Designing a nanobody against a ribonuclease P protein

The target is the protein component of ribonuclease P, the enzyme that trims the 5′ end of precursor tRNA, from an unclassified Achromatium. The site of interest spans two helices and a loop, where hydrophobic side chains lie among polar and charged ones.

Target sequence: MDTQKQLKFPKTARLRSKSEYQAVFSFSCKVVSHILIVFAKPNTHDSARLGLAISRRCSKLAVERNRIKRVLRQAFRLIRYQLPKLDLVVVCKPVASQVTNSVLSDAFLTQITKVCRRSCAELS

Starting nanobody: QVQLVESGGGLVQPGGSLRLSCAASGSNVRYRIMGWYRQAPGKQRELVAHIALVGGTNYADSVKGRFTISRDNAKNTVYLQMNSLKPEDTAVYYCNEQTRAYYYGGRYRPVAGDSWGQGTQVTVSS

Folding the sequences together gives this model.
Amino acid sequence: MDTQKQLKFPKTARLRSKSEYQAVFSFSCKVVSHILIVFAKPNTHDSARLGLAISRRCSKLAVERNRIKRVLRQAFRLIRYQLPKLDLVVVCKPVASQVTNSVLSDAFLTQITKVCRRSCAELS
Amino acid sequence: QVQLVESGGGLVQPGGSLRLSCAASGSNVRYRIMGWYRQAPGKQRELVAHIALVGGTNYADSVKGRFTISRDNAKNTVYLQMNSLKPEDTAVYYCNEQTRAYYYGGRYRPVAGDSWGQGTQVTVSS
Repeated sequence: MDTQKQLKFPKTARLRSKSEYQAVFSFSCKVVSHILIVFAKPNTHDSARLGLAISRRCSKLAVERNRIKRVLRQAFRLIRYQLPKLDLVVVCKPVASQVTNSVLSDAFLTQITKVCRRSCAELS
Repeated sequence: QVQLVESGGGLVQPGGSLRLSCAASGSNVRYRIMGWYRQAPGKQRELVAHIALVGGTNYADSVKGRFTISRDNAKNTVYLQMNSLKPEDTAVYYCNEQTRAYYYGGRYRPVAGDSWGQGTQVTVSS
């Protein structure tokens, strides 16, 4: 087992196509906060996957969108092996560009925990 | 490297209480699956309780309502509060860390590498 391998955010753990994102949005399983929204859809892959929908509605500044993406990817990397098999999409609200990295990371982890406990995110 | 150091064990009368501590270094307990296991002489090591960010807390049926697992992220420490202790709780208690796990038949199954403490003795006797 590669137990000492550094935790990474590999391409296989990322949502890549528009259709994958749309499938998660259409499933209509989500949790909402004042900072961000997390959508979830059960998947048949071997792990949880993350998609980021960090648009100009969240921030017009590319540097802020990239900061938000980096923070969320780092947080996901640390916990992804504990998560049920879900495709997760994060949409950020404008407040996300106004909070510290620590606040943003905590908000994300809180919402991930909540969405994982929703009945709509459980496989039967 | 991950190091886990248990403390708080000892001799206690039936009905008494103890609090076990597990100080971790080399990892962050907030993001790990942390657990307490126990092993009585001549018996297999068994799960007592675990705590995880996403999965929450779980307890063996034999300790439900009497034991509480918790963590202090600032001190990077996990606790086991043991109340209403019984002679059958006598065992060496081990702290455990896992990065990945799943449940099968109510039992916690590690998927990737484990780290264990050296254990702390709990003896419940009059």

Numbering runs sequentially along each chain and follows no antibody scheme. All structures and binding changes here come from a prediction model, and none is measured.

At the outset, the binder's CDR1 loop pairs Arg30 with target Asp106, lays Tyr31 on target Leu78 and Leu109, and rests Ile33 on target Gln82. In CDR2, Leu53 meets target Leu109, and Val54 meets target Leu83, Cys116 and Arg117. In CDR3, Arg100 lies against target Tyr81. Each step makes substitutions in the template, meaning the best binder so far, and is judged against it.

Step 1 introduces A52S + Y104P + R107G, a probable large impairment of binding. Binder Ala52 in CDR2 only grazes target Gln82, and CDR3 residues Tyr104 and Arg107 have no lasting contact, yet the variant cannot be placed confidently. Proline restricts a backbone and glycine loosens it, so altered loop shape may be responsible.

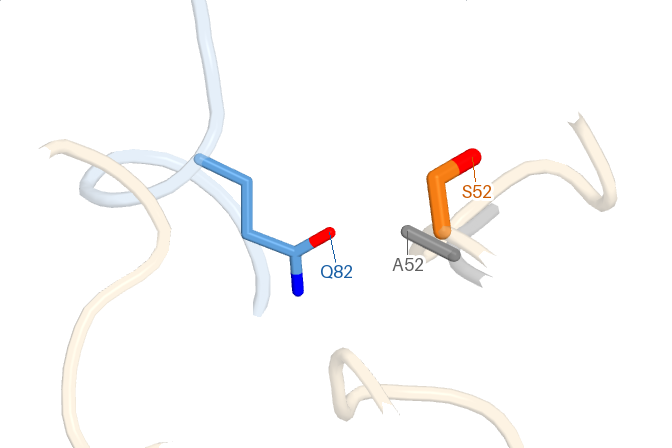
A52S beside target Gln82, with the variant laid onto the earlier pose, the old side chain gray, the new one orange and target residues blue. In every panel, a dashed line is a polar contact in that particular model; the text goes by what most predictions agree on, which may be fewer bonds.

In step 2, the binder with L53F + Q98G + P110Y is predicted to be a weaker hit than the template. Of these residues, only Leu53 touches the target steadily, at Leu109, and the variant has no reliable pose. Phenylalanine may fit poorly there, but the CDR3 substitutions could equally be at fault.

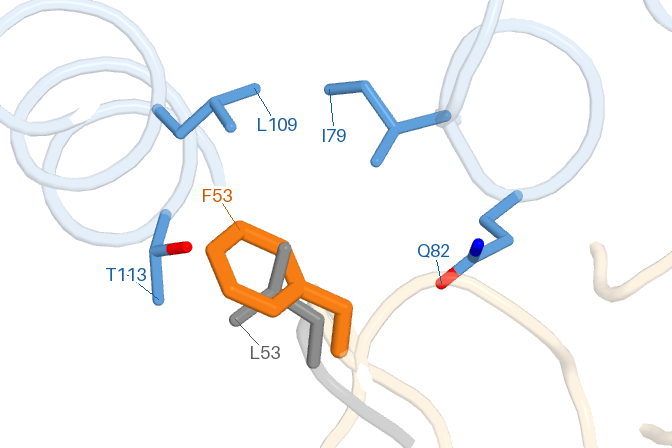
L53F among target Ile79, Gln82, Leu109 and Thr113.

Step 3 makes A52G alone, and its predicted binding trails the template's. The pose again becomes uncertain. Since Ala52 scarcely reaches target Gln82, its methyl group may matter more for supporting CDR2 than for contact.

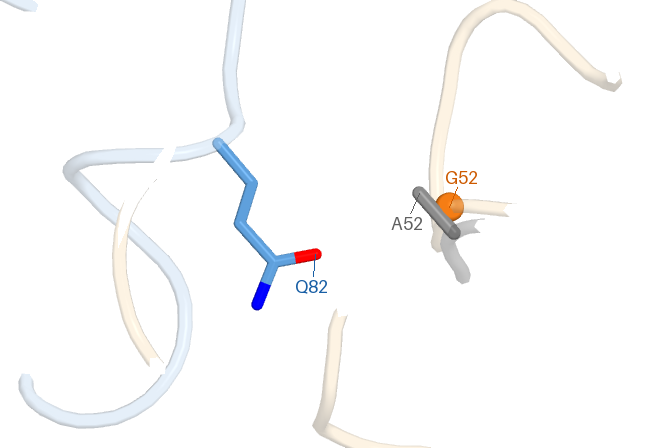
A52G beside target Gln82.

For step 4, N28D + Q98A + D114G, the model expects binding to rise. Binder positions 28 and 114 make no steady contact before or after, while the new Ala98 just reaches target Tyr81. Binder Ile33 now packs against Tyr81 and makes a backbone hydrogen bond to it, and Leu53 makes one to target Gln82. Binder Arg100 leaves Tyr81, and Val54 loses its bond to target Arg117. The binder appears to settle differently against the target loop, though no single substitution can be credited. All three are carried forward.

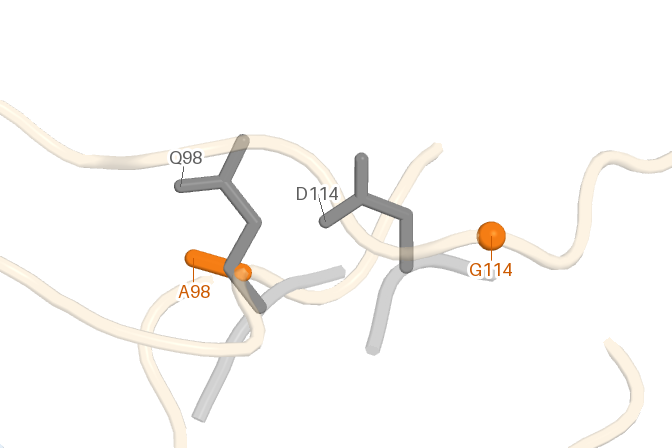
D114G and Q98A, with no target residue close enough to draw.

In step 5, modelling G55E suggests better binding. Gly55 in CDR2 brushes target Gln82, whereas the glutamate has no steady partner. Neighbouring Val54 gives up target Gln82 and Leu83, but CDR1 gains: Arg30 packs on target Leu109, Tyr31 reaches target Ala75, and Arg32 hydrogen-bonds to the backbone of target Leu78. The benefit therefore seems indirect, perhaps a reseating that favors CDR1. Glu55 joins the template.

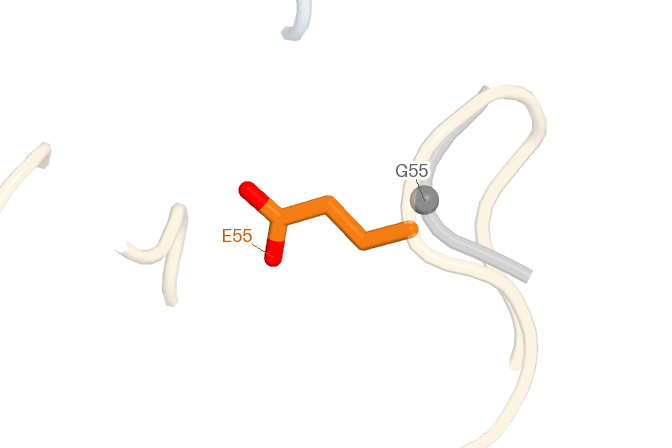
G55E, with no target residue close enough to draw.

Step 6 tries Y31H, which probably impairs binding severely. Binder Tyr31 covers target Ala75, Leu78, Ile79 and Leu109, with a backbone hydrogen bond to Gln82. Histidine keeps all of these except Ala75. Its smaller, more polar ring likely fills this hydrophobic patch less well, even though the contacts look similar.

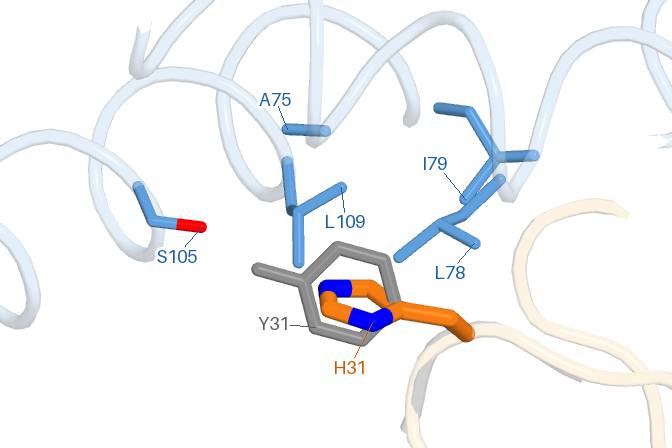
Y31H against target Ala75, Leu78, Ile79, Ser105 and Leu109.

In step 7, the binder with R32N + M34S + V111G is predicted to be comparable to the template. Arg32 binds the backbone of target Leu78 and lies on Tyr81, whereas Asn32 hydrogen-bonds to target Gln4; the other two positions have no steady contact in either form. The pose shifts, and binder Ser27 and Asp28 also meet Gln4. Binder Ile33 loses Tyr81, and Leu53 trades its backbone bond to target Gln82 for one to Thr113. Gains seem to offset losses, and the template stays unchanged.

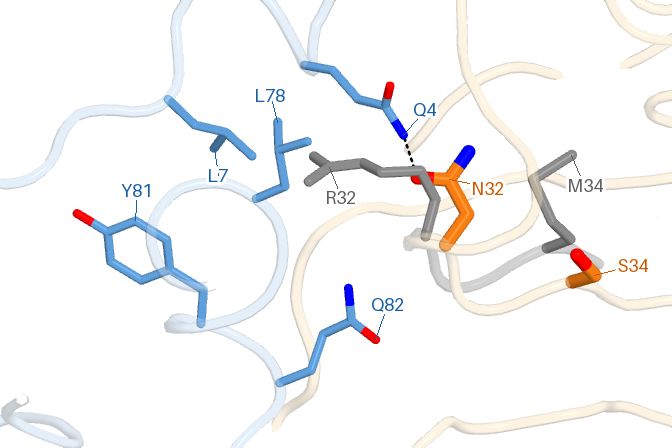
R32N and M34S with target Gln4, Leu7, Leu78, Tyr81 and Gln82.

Step 8 makes R32I + G56A + A101H, whose predicted binding falls far behind the template's. No dependable pose emerges. Isoleucine cannot reproduce the side-chain hydrogen bond from Arg32 to target Leu78, and histidine may crowd target Tyr81, where binder Ala101 packs. Binder Gly56 only skims target Arg117. The three effects cannot be separated.

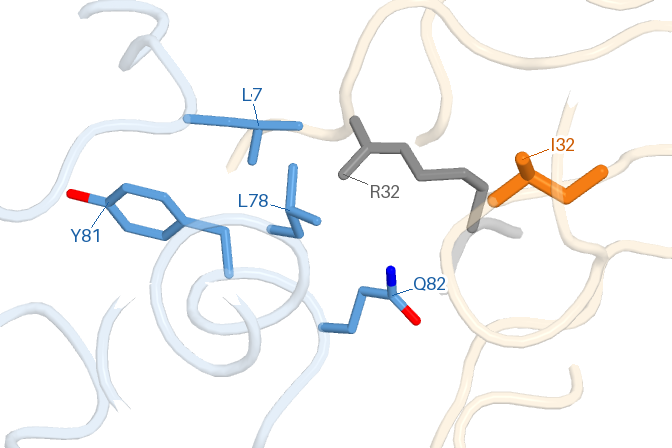
R32I near target Leu7, Leu78, Tyr81 and Gln82.

For step 9, M34S alone, the model expects binding to fall. Neither side chain holds a target contact, but binder Arg32 loses both target Leu78 and Tyr81. Position 34 usually points into a nanobody's core, so methionine may brace CDR1 from behind.

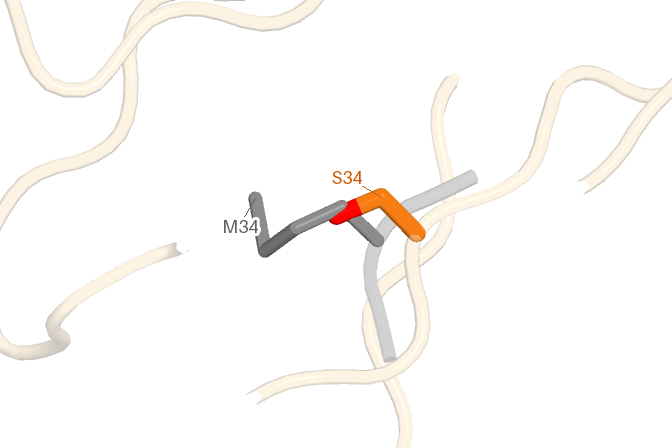
M34S, with no target residue close enough to draw.

In step 10, modelling R32N alone suggests much poorer binding. Asparagine hydrogen-bonds to target Lys5 in place of arginine's contacts with Leu78 and Tyr81, and is probably too short to serve both. R32N and M34S are thus each unfavorable alone, yet tolerated together with V111G in step 7, perhaps because of that shifted pose. Substitution effects need not add up.

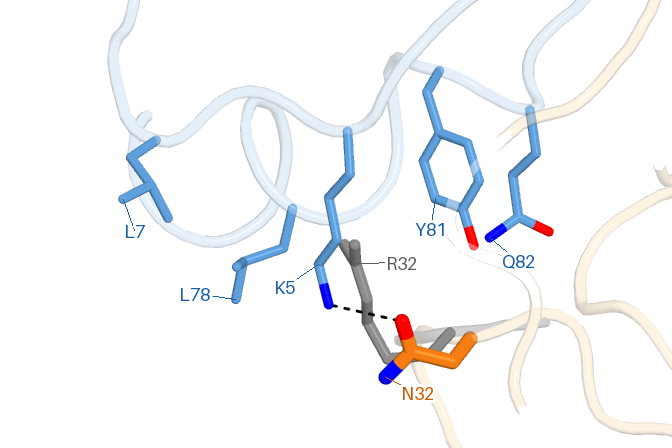
R32N with target Lys5, Leu7, Leu78, Tyr81 and Gln82.

Step 11 introduces R30A + R32Y + L53Q, with a large loss of binding predicted. In the template, Arg30 forms a salt bridge with target Asp106, packs on Leu109 and hydrogen-bonds to Thr110, while Leu53 covers target Ile79 and Leu109. The variant, which has no trustworthy pose, removes both CDR1 arginines and puts a polar amide at a hydrophobic contact. Any of these could be costly.

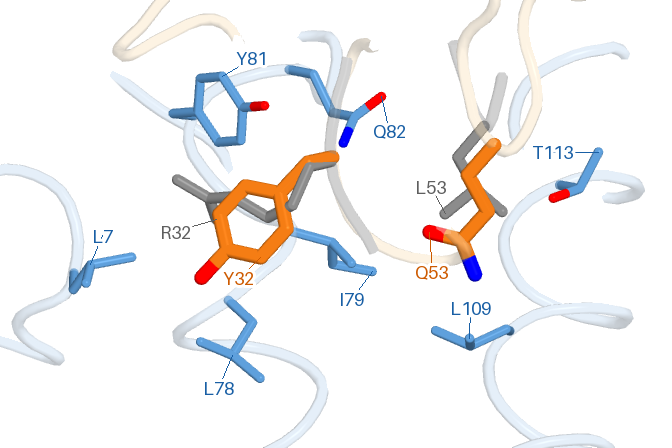
R32Y and L53Q laid onto the earlier pose, near target Leu78, Ile79, Tyr81, Gln82 and Leu109.

In step 12, the binder with R30Y + R100L is predicted to be a far weaker hit, and its placement is uncertain. Tyrosine cannot supply the charge that pairs Arg30 with target Asp106. Binder Arg100, which in this template rests on target Gln6, is also replaced, so the salt bridge is only one candidate cause.

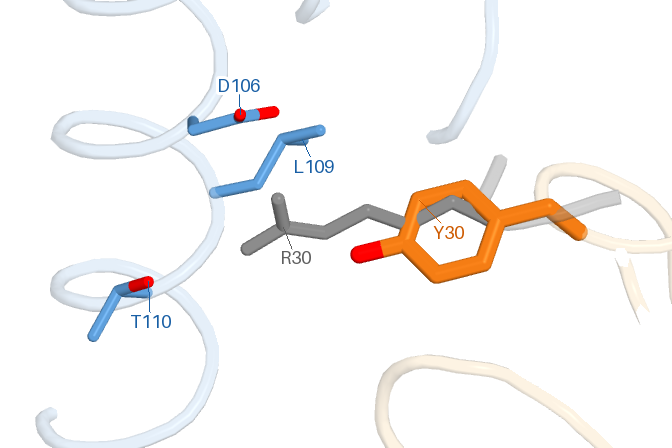
R30Y near target Asp106, Leu109 and Thr110.

Step 13 makes R30T + V54A + Y108F, and predicted binding trails the template's by a wide margin, with no settled pose. Threonine is too short and lacks the charge to replace Arg30. Alanine offers target Cys116 less surface than Val54 does, and phenylalanine lacks the hydroxyl with which binder Tyr108 binds the backbone of target Leu83. Each may contribute.

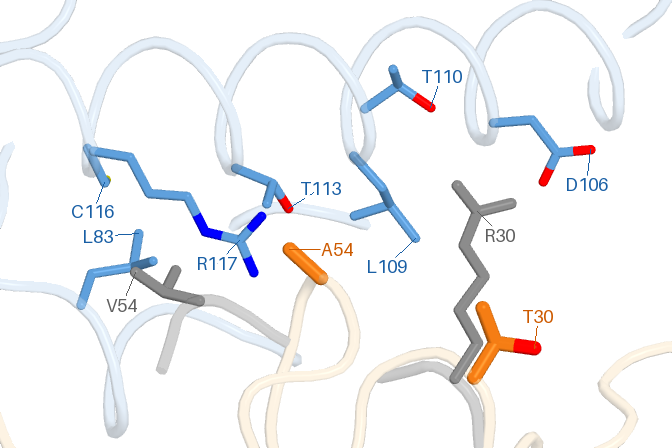
V54A and R30T laid onto the earlier pose, near target Asp106, Leu109, Thr110, Cys116 and Arg117.

For step 14, R30Y + R32N + Y108W, the model expects binding to drop sharply and finds no convincing pose. The arginines that hold target Asp106, Leu78 and Tyr81 are gone, and a bulkier ring replaces the tyrosine on target Leu83. R32N is already unfavorable alone, so little can be concluded about tryptophan.

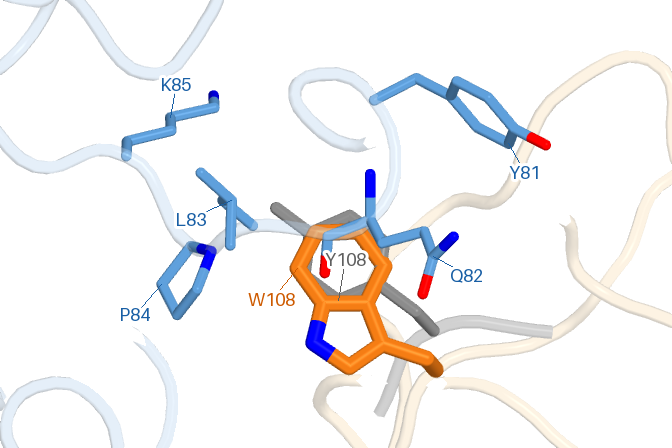
Y108W near target Tyr81, Gln82, Leu83, Pro84 and Lys85.

In step 15, modelling P110Y + G113S suggests poorer binding. Neither CDR3 position contacts the target steadily, before or after. However, binder Ala98 loses its backbone hydrogen bond to target Tyr81, and Tyr108 stops packing on target Leu83. Replacing proline and glycine may reshape the loop that presents them.

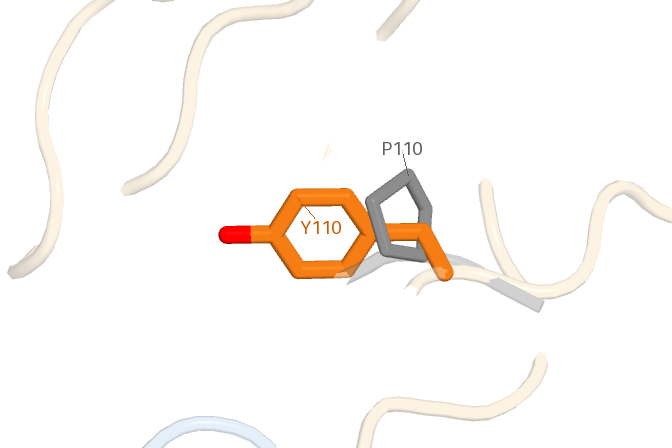
P110Y, with no target residue close enough to draw.

Step 16 tries Y108H + G113S, a probable improvement in binding. His108 gives up tyrosine's hydrogen bond to target Leu83 but packs on both Gln82 and Leu83, while Ser113 has no steady contact. A compact polar ring may suit this partly polar loop, although neither substitution is tested alone. Both enter the template.

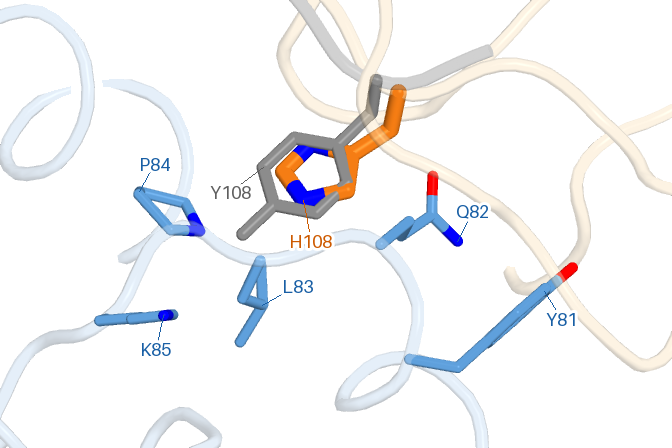
Y108H near target Tyr81, Gln82, Leu83, Pro84 and Lys85.

In step 17, the binder with R100V is predicted to be a much weaker hit. Arg100 now only grazes target Tyr81, whereas valine packs on target Gln82 and makes a backbone hydrogen bond to Gln6. Binder Thr99 and Ser113 also bond to target Gln6 and Thr3, respectively, but Arg32 loses its bond to target Leu78 and Ala101 leaves Tyr81. The new contacts near the target's N-terminus apparently fail to repay those lost at the main site.

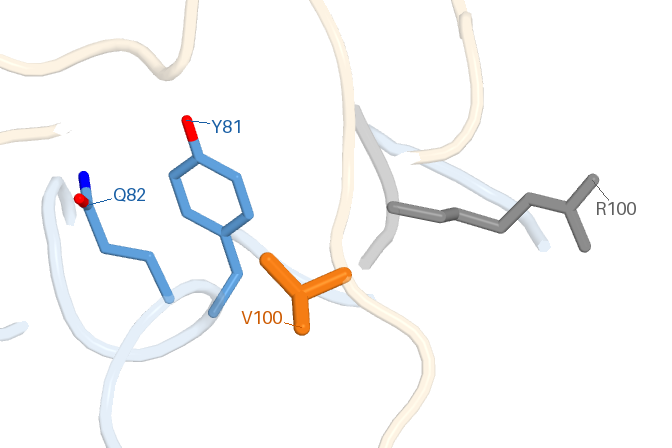
R100V near target Tyr81 and Gln82, with the old binder laid onto the new pose.

The best design overall is that of step 16, carrying N28D + G55E + Q98A + Y108H + G113S + D114G. It has a confidently modelled interface and is predicted to bind far better than the starting nanobody.

Final sequence: QVQLVESGGGLVQPGGSLRLSCAASGSDVRYRIMGWYRQAPGKQRELVAHIALVEGTNYADSVKGRFTISRDNAKNTVYLQMNSLKPEDTAVYYCNEATRAYYYGGRHRPVASGSWGQGTQVTVSS

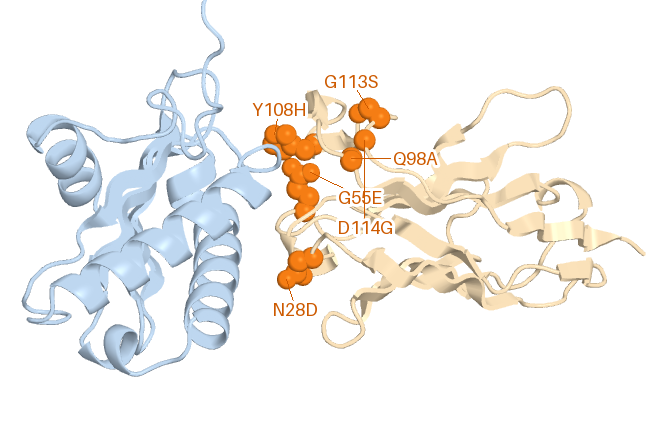
The final complex, with the target pale blue, the binder pale orange and side chains that differ from the start shown as orange spheres.

The predictions favor an interface centred on CDR1. Binder position 31 calls for a large aromatic ring, with tyrosine covering target Ala75, Leu78, Ile79 and Leu109 and hydrogen-bonding to Ser105. Arginine suits position 32, where it spans target Leu78 and Tyr81. It also suits position 30, opposite target Asp106, although that residue is only ever replaced alongside others.

Around this centre, the favored design has aliphatic side chains: Ile33 on target Tyr81 and Gln82, Leu53 on target Ile79, and Val54 on target Cys116. Small Ala98 and Ala101 meet target Tyr81, and His108 lies on target Gln82 and Leu83. Glu55 is favored despite having no steady contact.

The model disfavors histidine at binder position 31, an isolated change to asparagine at 32, and trimming Met34, Ala52 or Arg100 alone, even though these three touch the target little or not at all. It gives no advantage to variants that trade the hold on target Leu78 and Tyr81 for contacts near the N-terminus.